# Nanobody mutations at the surface of a blue copper protein

The target was a bacterial blue (type 1) copper domain-containing protein.

Target sequence: MIRREWQAVAIAGAVLLAACGGGAGSGAAGGGDAGAGAGTSTTIVGLDTMKFNPETITVKAGAPVKITFKNAGMLPHDLVTEGGTRNAKLVNIGAGKEQAGTFMAPKPGTYAIVCTQPGHTEAGMVAKITVE

Starting nanobody, numbered sequentially rather than by an antibody scheme: QLQLVESGGGLVQAGGSMRLSCAASGSIINDVLGWHRQAPGKQRELVAAIVRGLLYYDDSVKGRFTISRDNTKNTVYLQMNSLKVEDTAVYYCARIVLLRDGQEWYWGQGTQVTVSS

Modelled complex:
Amino acid sequence: MIRREWQAVAIAGAVLLAACGGGAGSGAAGGGDAGAGAGTSTTIVGLDTMKFNPETITVKAGAPVKITFKNAGMLPHDLVTEGGTRNAKLVNIGAGKEQAGTFMAPKPGTYAIVCTQPGHTEAGMVAKITVE
Amino acid sequence: QLQLVESGGGLVQAGGSMRLSCAASGSIINDVLGWHRQAPGKQRELVAAIVRGLLYYDDSVKGRFTISRDNTKNTVYLQMNSLKVEDTAVYYCARIVLLRDGQEWYWGQGTQVTVSS
Repeated sequence: MIRREWQAVAIAGAVLLAACGGGAGSGAAGGGDAGAGAGTSTTIVGLDTMKFNPETITVKAGAPVKITFKNAGMLPHDLVTEGGTRNAKLVNIGAGKEQAGTFMAPKPGTYAIVCTQPGHTEAGMVAKITVE
Repeated sequence: QLQLVESGGGLVQAGGSMRLSCAASGSIINDVLGWHRQAPGKQRELVAAIVRGLLYYDDSVKGRFTISRDNTKNTVYLQMNSLKVEDTAVYYCARIVLLRDGQEWYWGQGTQVTVSS
């Protein structure tokens, strides 16, 4: 029996986990790089309730956004961004799998994330990227 | 605590039909329900799933298999028609229960389906 332990992202959305601990170039040692990861990397979880978690992310203009998509559900799900000069197109991500892509906005504004599996967008599987 | 018990498997000739049942403890009305299968030497794969009003079928079974449920009996079914030798596998019922802080997967123990030529 293949064991599936998808404790998935137990972390509430909108939490940027600086896995490296970078992002804050604080005066204390250890956190010296202010620019490397802060606000440019996010994780989005796909659910069989036809939702992304989180449903809204906010990022600063002028830098690429790395999006890691994790599928916590049973159904295959997609994460596809729209309107960027560079878009993430993470398709047919199976149960318990993850994949990363990059989004780049041409200007501040609101950009869509959709799941392109049949019927999923219509069932409400959408999210937003707010670029400021 | 949650149990899933499959039944209805067995031996059937190619071209025949078989109906699998999966009885769940507790209400299934808000759950994600599915059937997976694992053929000898292959990985377990999703066969069919039902989420509220949405249905999913693997391409290899579309038009031949139908997933359905009876919420009053807390039972999910897989009707398998026009069976092929390639459908031979252990079939597992699966259930995702949605929780306030996440979701939990539950699996049945499996039932063998053998399709003979």

Every structure and effect described here came from a computed prediction of the interface, not from measurement.

## The binder residues around target Met74, Leu75 and Pro76

The first mutant changed binder Val32 to Tyr in CDR1, where the valine had rested against target Asp48 and Met74. It scored below the starting design, which remained the current lead. No reliable binding pose emerged, so a poor fit of the much larger ring was only a possible explanation.

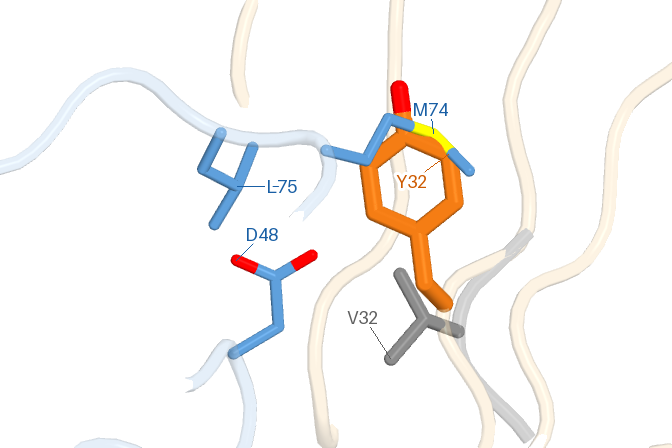
Val32 to Tyr, laid onto the earlier design's pose near target Asp48, Met74 and Leu75, with the old side chain gray, the new one orange and target residues blue. The close-ups each come from a single predicted structure, whose polar contacts are dashed; the text counts only contacts that most of the models share.

In CDR3, Trp105 to Glu replaced an indole ring that lay against target Gly73, Met74 and Ala95. The mutation was computed to be unfavorable and was not kept. The glutamate's contacts were uncertain, but a charged carboxylate would probably be a poor substitute for a broad ring on this largely nonpolar patch.

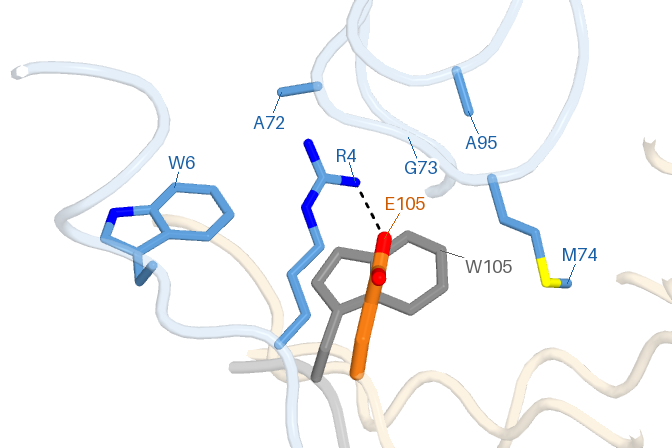
Trp105 to Glu, with target residues including Ala72, Gly73, Met74 and Ala95.

Gly34 to Ala added a methyl group at a CDR1 position that had only grazed target Met74. This mutant scored below the current lead and could not be placed on the target with confidence. Glycine allows backbone shapes that other residues resist, but nothing in the contacts showed why the alanine was costly.

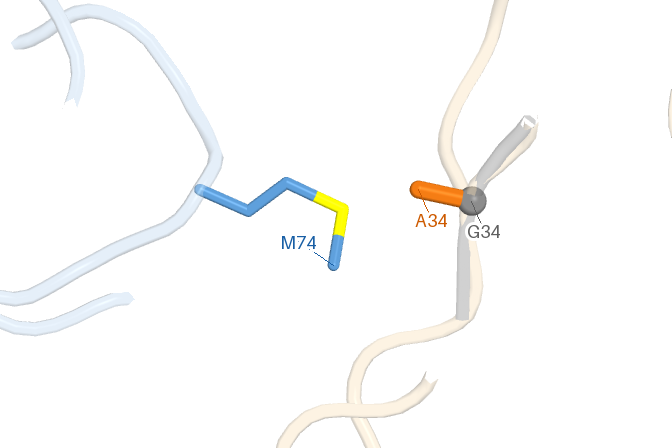
Gly34 to Ala, laid onto the earlier design's pose beside target Met74.

In CDR2, Tyr56 to Arg exchanged a ring that touched target Leu75 and Pro76 for a long, positively charged side chain. The change was expected to reduce affinity, and the lead stayed as it was. The pose was unresolved, though a flexible arginine may have covered these two nonpolar residues less well than tyrosine had.

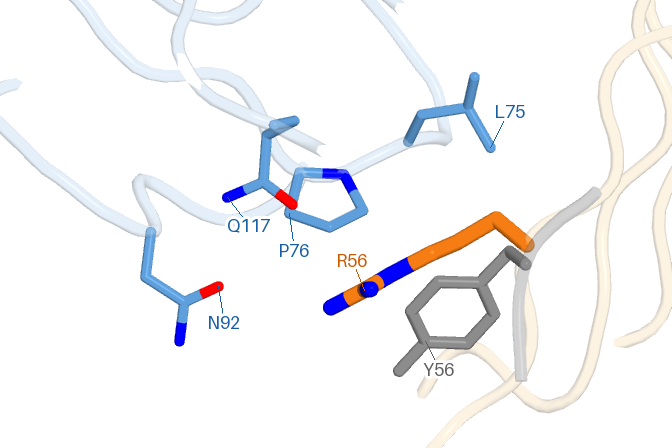
Tyr56 to Arg, with target Leu75, Pro76, Asn92 and Gln117.

Trp105 to Tyr put a different aromatic residue where the binder's tryptophan met target Gly73, Met74 and Ala95. The mutant scored below the current lead. Its contacts could not be assigned reliably, but the result suggested that aromatic character alone was insufficient, and that the size or shape of the indole mattered.

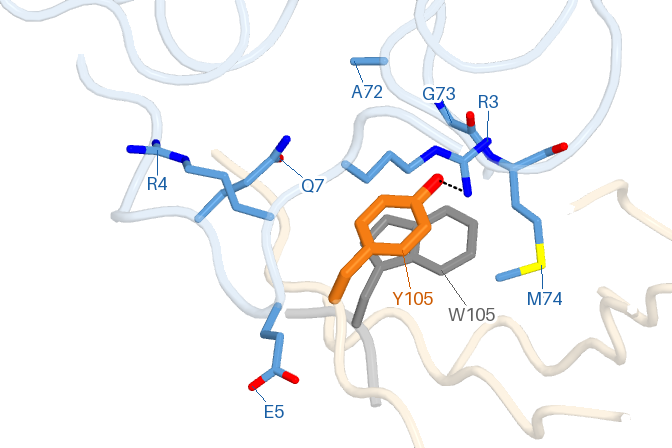
Trp105 to Tyr, with target residues including Gln7, Ala72, Gly73 and Met74.

Binder Tyr56 to Leu offered an aliphatic side chain to the tyrosine's partners, target Leu75 and Pro76. This was computed to be unfavorable, so tyrosine stayed. There was no dependable pose to inspect, but matching a hydrophobic patch with a hydrophobic residue was apparently not enough.

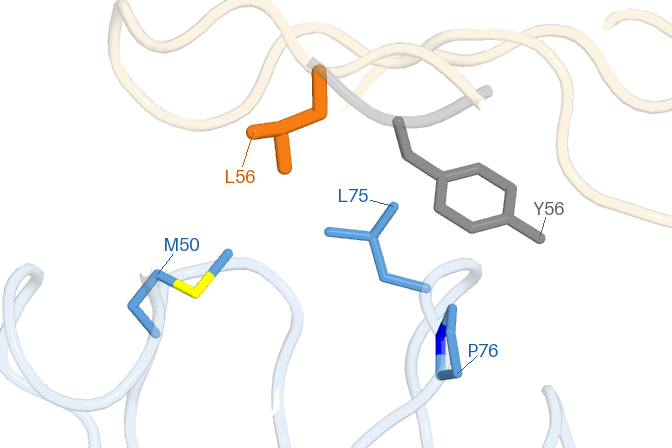
Tyr56 to Leu, with target Met50, Leu75 and Pro76.

At the base of CDR3, Ala94 to Leu enlarged a residue that had just brushed target Met74. Reduced affinity was predicted, and the mutation was dropped. The binding geometry was uncertain, although three extra carbons could have crowded the space that the methionine occupied.

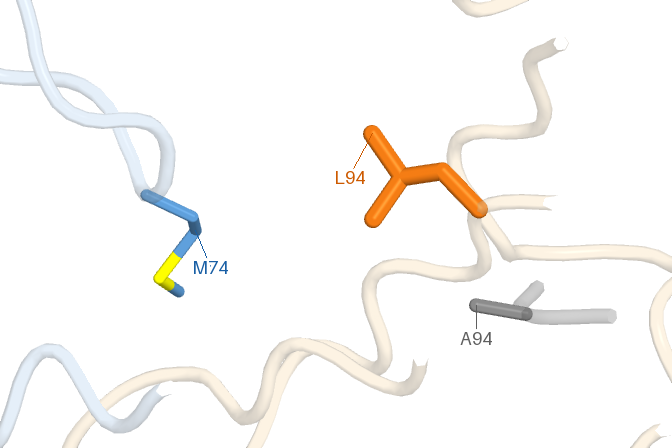
Ala94 to Leu, beside target Met74.

Trp105 to Ser placed a small polar residue where the binder's indole had covered target Gly73, Met74 and Ala95. It scored below the current lead and gave no trustworthy pose. Glutamate, tyrosine and serine differ widely in chemistry, so their shared outcome was most simply read as the cost of losing tryptophan's broad surface.

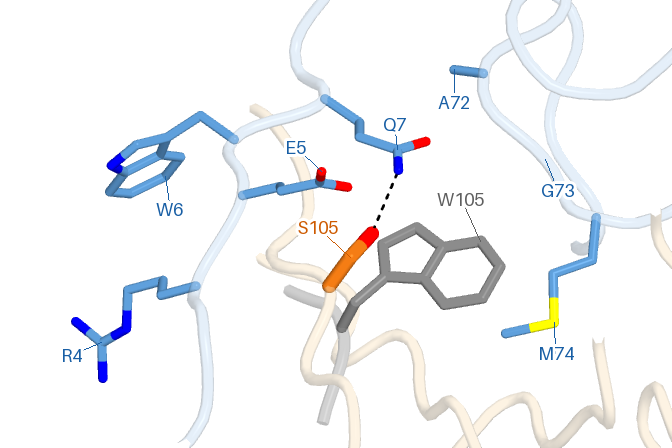
Trp105 to Ser, with target residues including Gln7, Ala72, Gly73 and Met74.

Binder Tyr56 to Ile substituted a beta-branched side chain, one that forks next to the backbone, for the ring on target Leu75 and Pro76. The mutation was expected to reduce affinity, leaving the starting design in the lead. Where the isoleucine sat was unclear. Like leucine, it had neither a flat ring nor a hydrogen-bonding group, and either absence might have mattered.

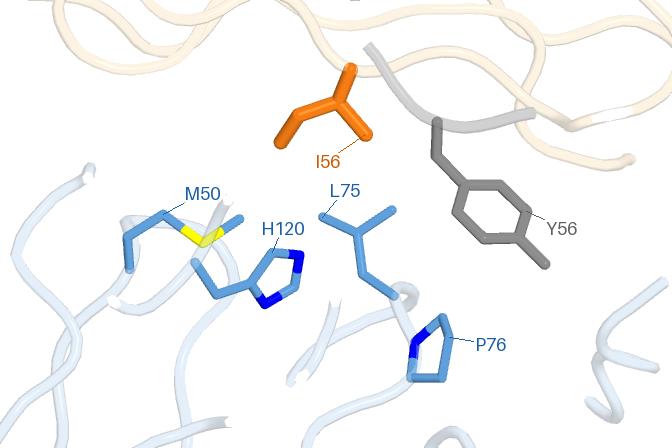
Tyr56 to Ile, with target Met50, Leu75, Pro76 and His120.

## CDR1 and CDR2 near target Asp48

Gly34 to Tyr introduced a large polar ring at the CDR1 position that had made only glancing contact with target Met74. The mutant scored about level with the current lead and was not carried forward. In a shifted pose, Tyr34 hydrogen-bonded to target Asp48 and lay against both Asp48 and Met74. Binder Val32 traded target Met74 for Thr49, binder Leu98 reached target Leu47, and binder Val51 lost target Asp48 and Leu75.

These gains and losses may have cancelled. Since tyrosine was tolerated where alanine had not been, neither simple crowding nor a strict need for glycine could explain this position.

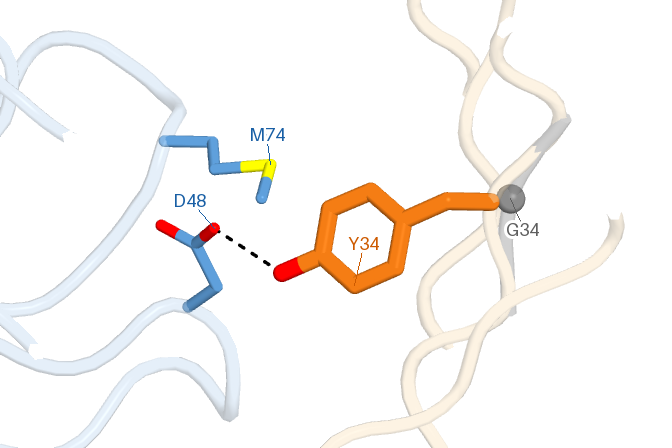
Gly34 to Tyr, with the old binder laid onto the new pose near target Asp48 and Met74.

Val51 to Ala trimmed two methyl groups from a CDR2 residue that had pressed against target Asp48 and Leu75. The mutation was computed to be favorable, and this mutant became the current lead. Ala51 itself scarcely reached Leu75, but the pose moved. Binder Gln103 gained a hydrogen bond to the backbone of target Asp48, and binder Glu104 formed a salt bridge with target Arg4. Packing was lost between binder Tyr56 and target Leu75, and between binder Gln103 and target Ala72.

The benefit was probably indirect, with removal of the valine letting the nanobody settle where CDR3 could make new polar contacts.

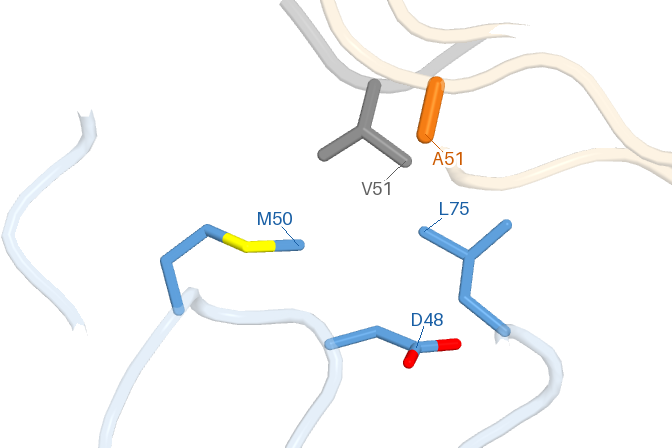
Val51 to Ala, with target Asp48, Met50 and Leu75.

## CDR2 along target Leu75 and Pro76

With Ala51 in place, binder Tyr56 to Asn put a short amide where the ring now touched only target Pro76. The mutant scored above the current lead and replaced it. Asn56 kept the Pro76 contact and added a hydrogen bond to the backbone of target Met74. As the pose shifted, binder Val32, Leu46 and Ala94 gained contacts with target Leu75, Ala95 and Met74, respectively. Binder Leu54 left target Met50, and the salt bridge to target Arg4 disappeared.

Asparagine plausibly had the right reach to bond with the backbone of this target loop. Leucine and isoleucine side chains cannot make that bond, and arginine is much longer. Those three had been tested with Val51 present, however, so the comparison was imperfect.

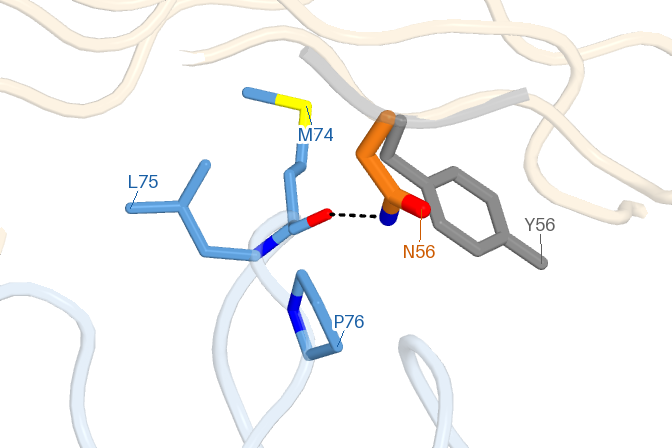
Tyr56 to Asn, with the old binder laid onto the new pose near target Met74, Leu75 and Pro76.

Leu54 to Glu, made on the lead carrying Ala51 and Asn56, introduced a negative charge at a CDR2 position that by then leaned on target Leu75. It was expected to enhance affinity and joined the current lead. Glu54 still touched Leu75 and also hydrogen-bonded to His120, in a target helix. Glutamate probably did two jobs here, with its methylene groups preserving nonpolar contact while its carboxylate reached a polar partner that leucine could not bond to.

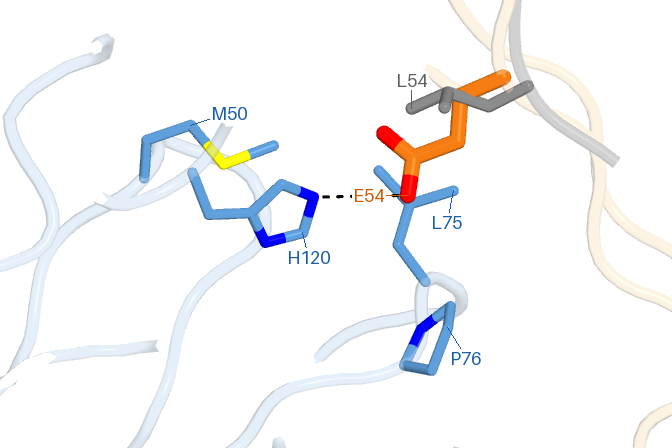
Leu54 to Glu, with target Met50, Leu75, Pro76 and His120.

## CDR3 and CDR2 around target Thr49 and Leu75

Asp101 to Ser removed a negative charge from a CDR3 position with no consistent target contact. The computed effect was about neutral, and the lead kept its aspartate. Although the pose shifted, serine found no steady partner either, which suggested that this side chain contributed little to the interface.

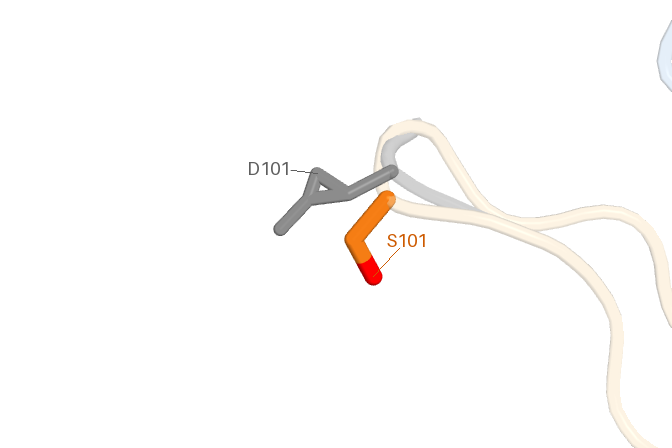
Asp101 to Ser, with the old binder laid onto the new pose and no target residue close enough to be drawn.

Gln103 to Leu replaced a CDR3 amide with a hydrocarbon of similar size. The glutamine had rested on target Leu47 and hydrogen-bonded to the backbones of target Asp48 and Ala72. This mutant scored far below the current lead and was discarded. Leu103 touched target Leu47 and Thr49 but made neither hydrogen bond. In the altered pose, binder Leu98 also lost its contact with target Asp48, and binder Trp105 lost a hydrogen bond to the backbone of target Ala72.

The glutamine had likely acted as a bridge between two target loops, holding neighboring CDR3 residues in position. Nonpolar contact alone seemed unable to replace that directional bonding.

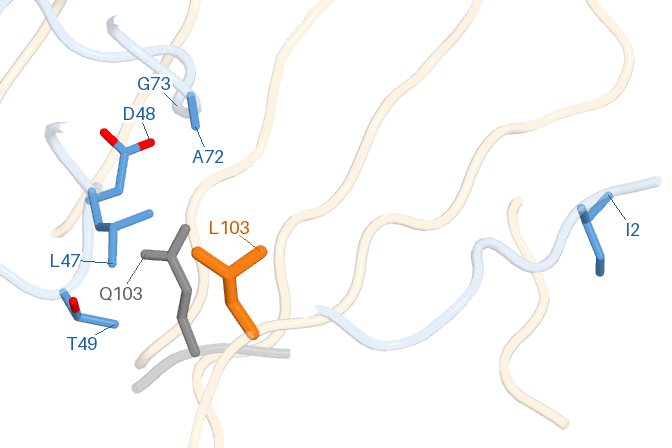
Gln103 to Leu, with target residues including Leu47, Asp48, Thr49 and Ala72.

Back in CDR2, Ala51 to Leu enlarged a side chain that sat against target Leu75 in the current lead. Predicted affinity was essentially unchanged, so alanine stayed. Leu51 also contacted Leu75, and a shift in pose let binder Glu54 pack against target His120. Small size was therefore unlikely to be the whole reason alanine had scored above valine. Valine's beta branching may have been the difficulty, or the intervening mutations may have made more room.

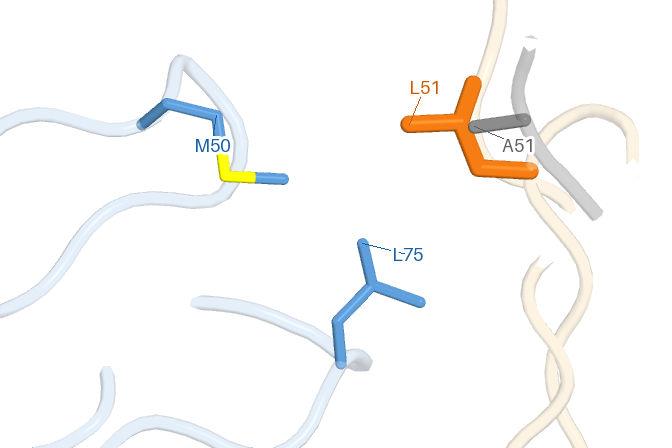
Ala51 to Leu, with target Met50 and Leu75.

Gly102 to Ser added a small hydroxyl-bearing side chain where CDR3 had skimmed target Thr49. The mutant scored about the same as the current lead and was not adopted. Serine made equally faint contact with Thr49, so the loop appeared to accept a side chain here without gaining from it.

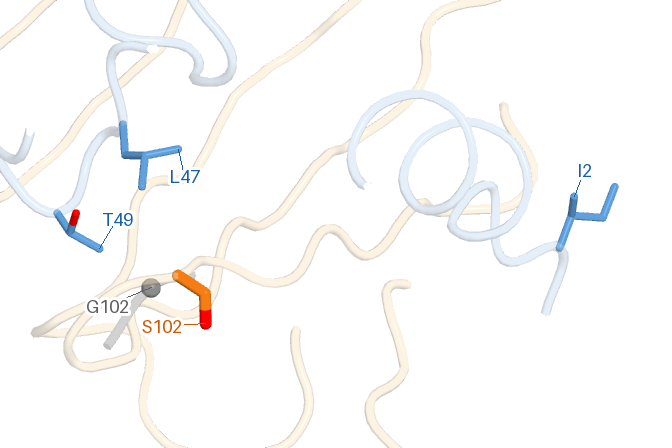
Gly102 to Ser, with target Ile2, Leu47 and Thr49.

Leu99 to Tyr placed an aromatic ring at another CDR3 position in marginal contact with target Thr49. The mutation was computed to be roughly neutral, and leucine was retained. The pose moved, but tyrosine also only brushed Thr49, probably because this position lay too far toward the rim for extra bulk to help.

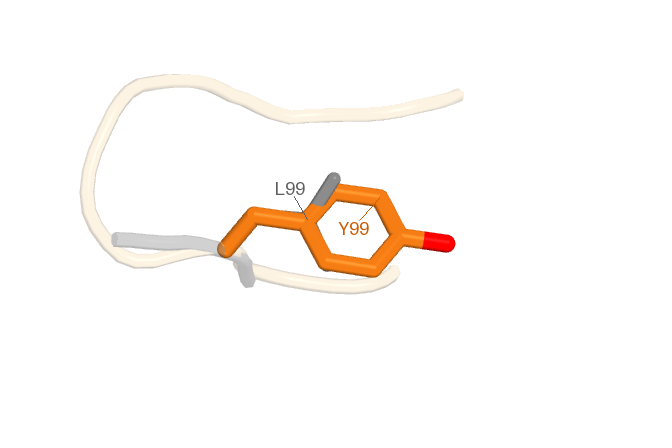
Leu99 to Tyr, with no target residue close enough to be drawn.

## The interface as a whole

The best design carried Val51 to Ala, Tyr56 to Asn and Leu54 to Glu, all in CDR2. It scored far above the starting nanobody, and its interface was predicted with confidence.

Final sequence: QLQLVESGGGLVQAGGSMRLSCAASGSIINDVLGWHRQAPGKQRELVAAIARGELNYDDSVKGRFTISRDNTKNTVYLQMNSLKVEDTAVYYCARIVLLRDGQEWYWGQGTQVTVSS

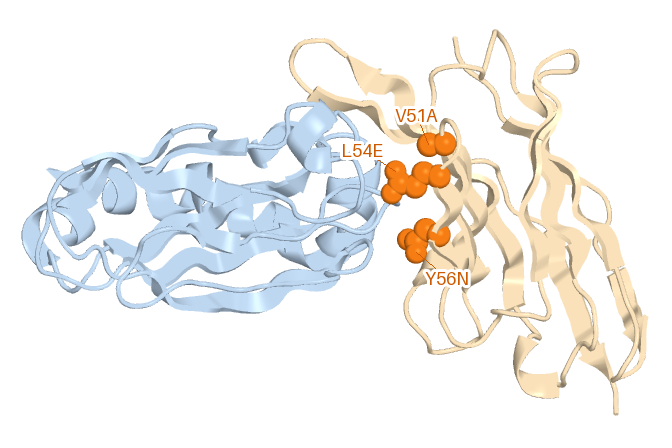
The whole final complex, with the target pale blue, the binder pale orange and the side chains that differ from the start as orange spheres.

The predictions favored a binder that surrounded target Met74 and followed its loop from Ala72 to Pro76. Binder Val32, Ala49, Ala94, Ile96 and Trp105, together with framework His36 and Leu46, gave the methionine a largely nonpolar setting. Within this group, tryptophan was preferred at 105 over every replacement tried, and the smaller residue was preferred at both 32 and 94.

Around that center, the predictions favored polar side chains of suitable reach. Binder Gln103 bridged the backbones of target Asp48 and Ala72, binder Asn56 bonded to the backbone of target Met74, and binder Glu54 reached target His120 while still touching Leu75. At binder position 51, alanine was preferred to valine, and leucine served about as well as alanine in the later lead. The changes at binder positions 99, 101 and 102 made little computed difference.

The choices to avoid, by these predictions, were replacing binder Trp105, adding bulk at 32 or 94, placing alanine at 34, and using arginine, leucine or isoleucine at 56, at least alongside Val51. Above all, they favored keeping the hydrogen-bonding amide at 103 over trading it for a hydrophobic side chain.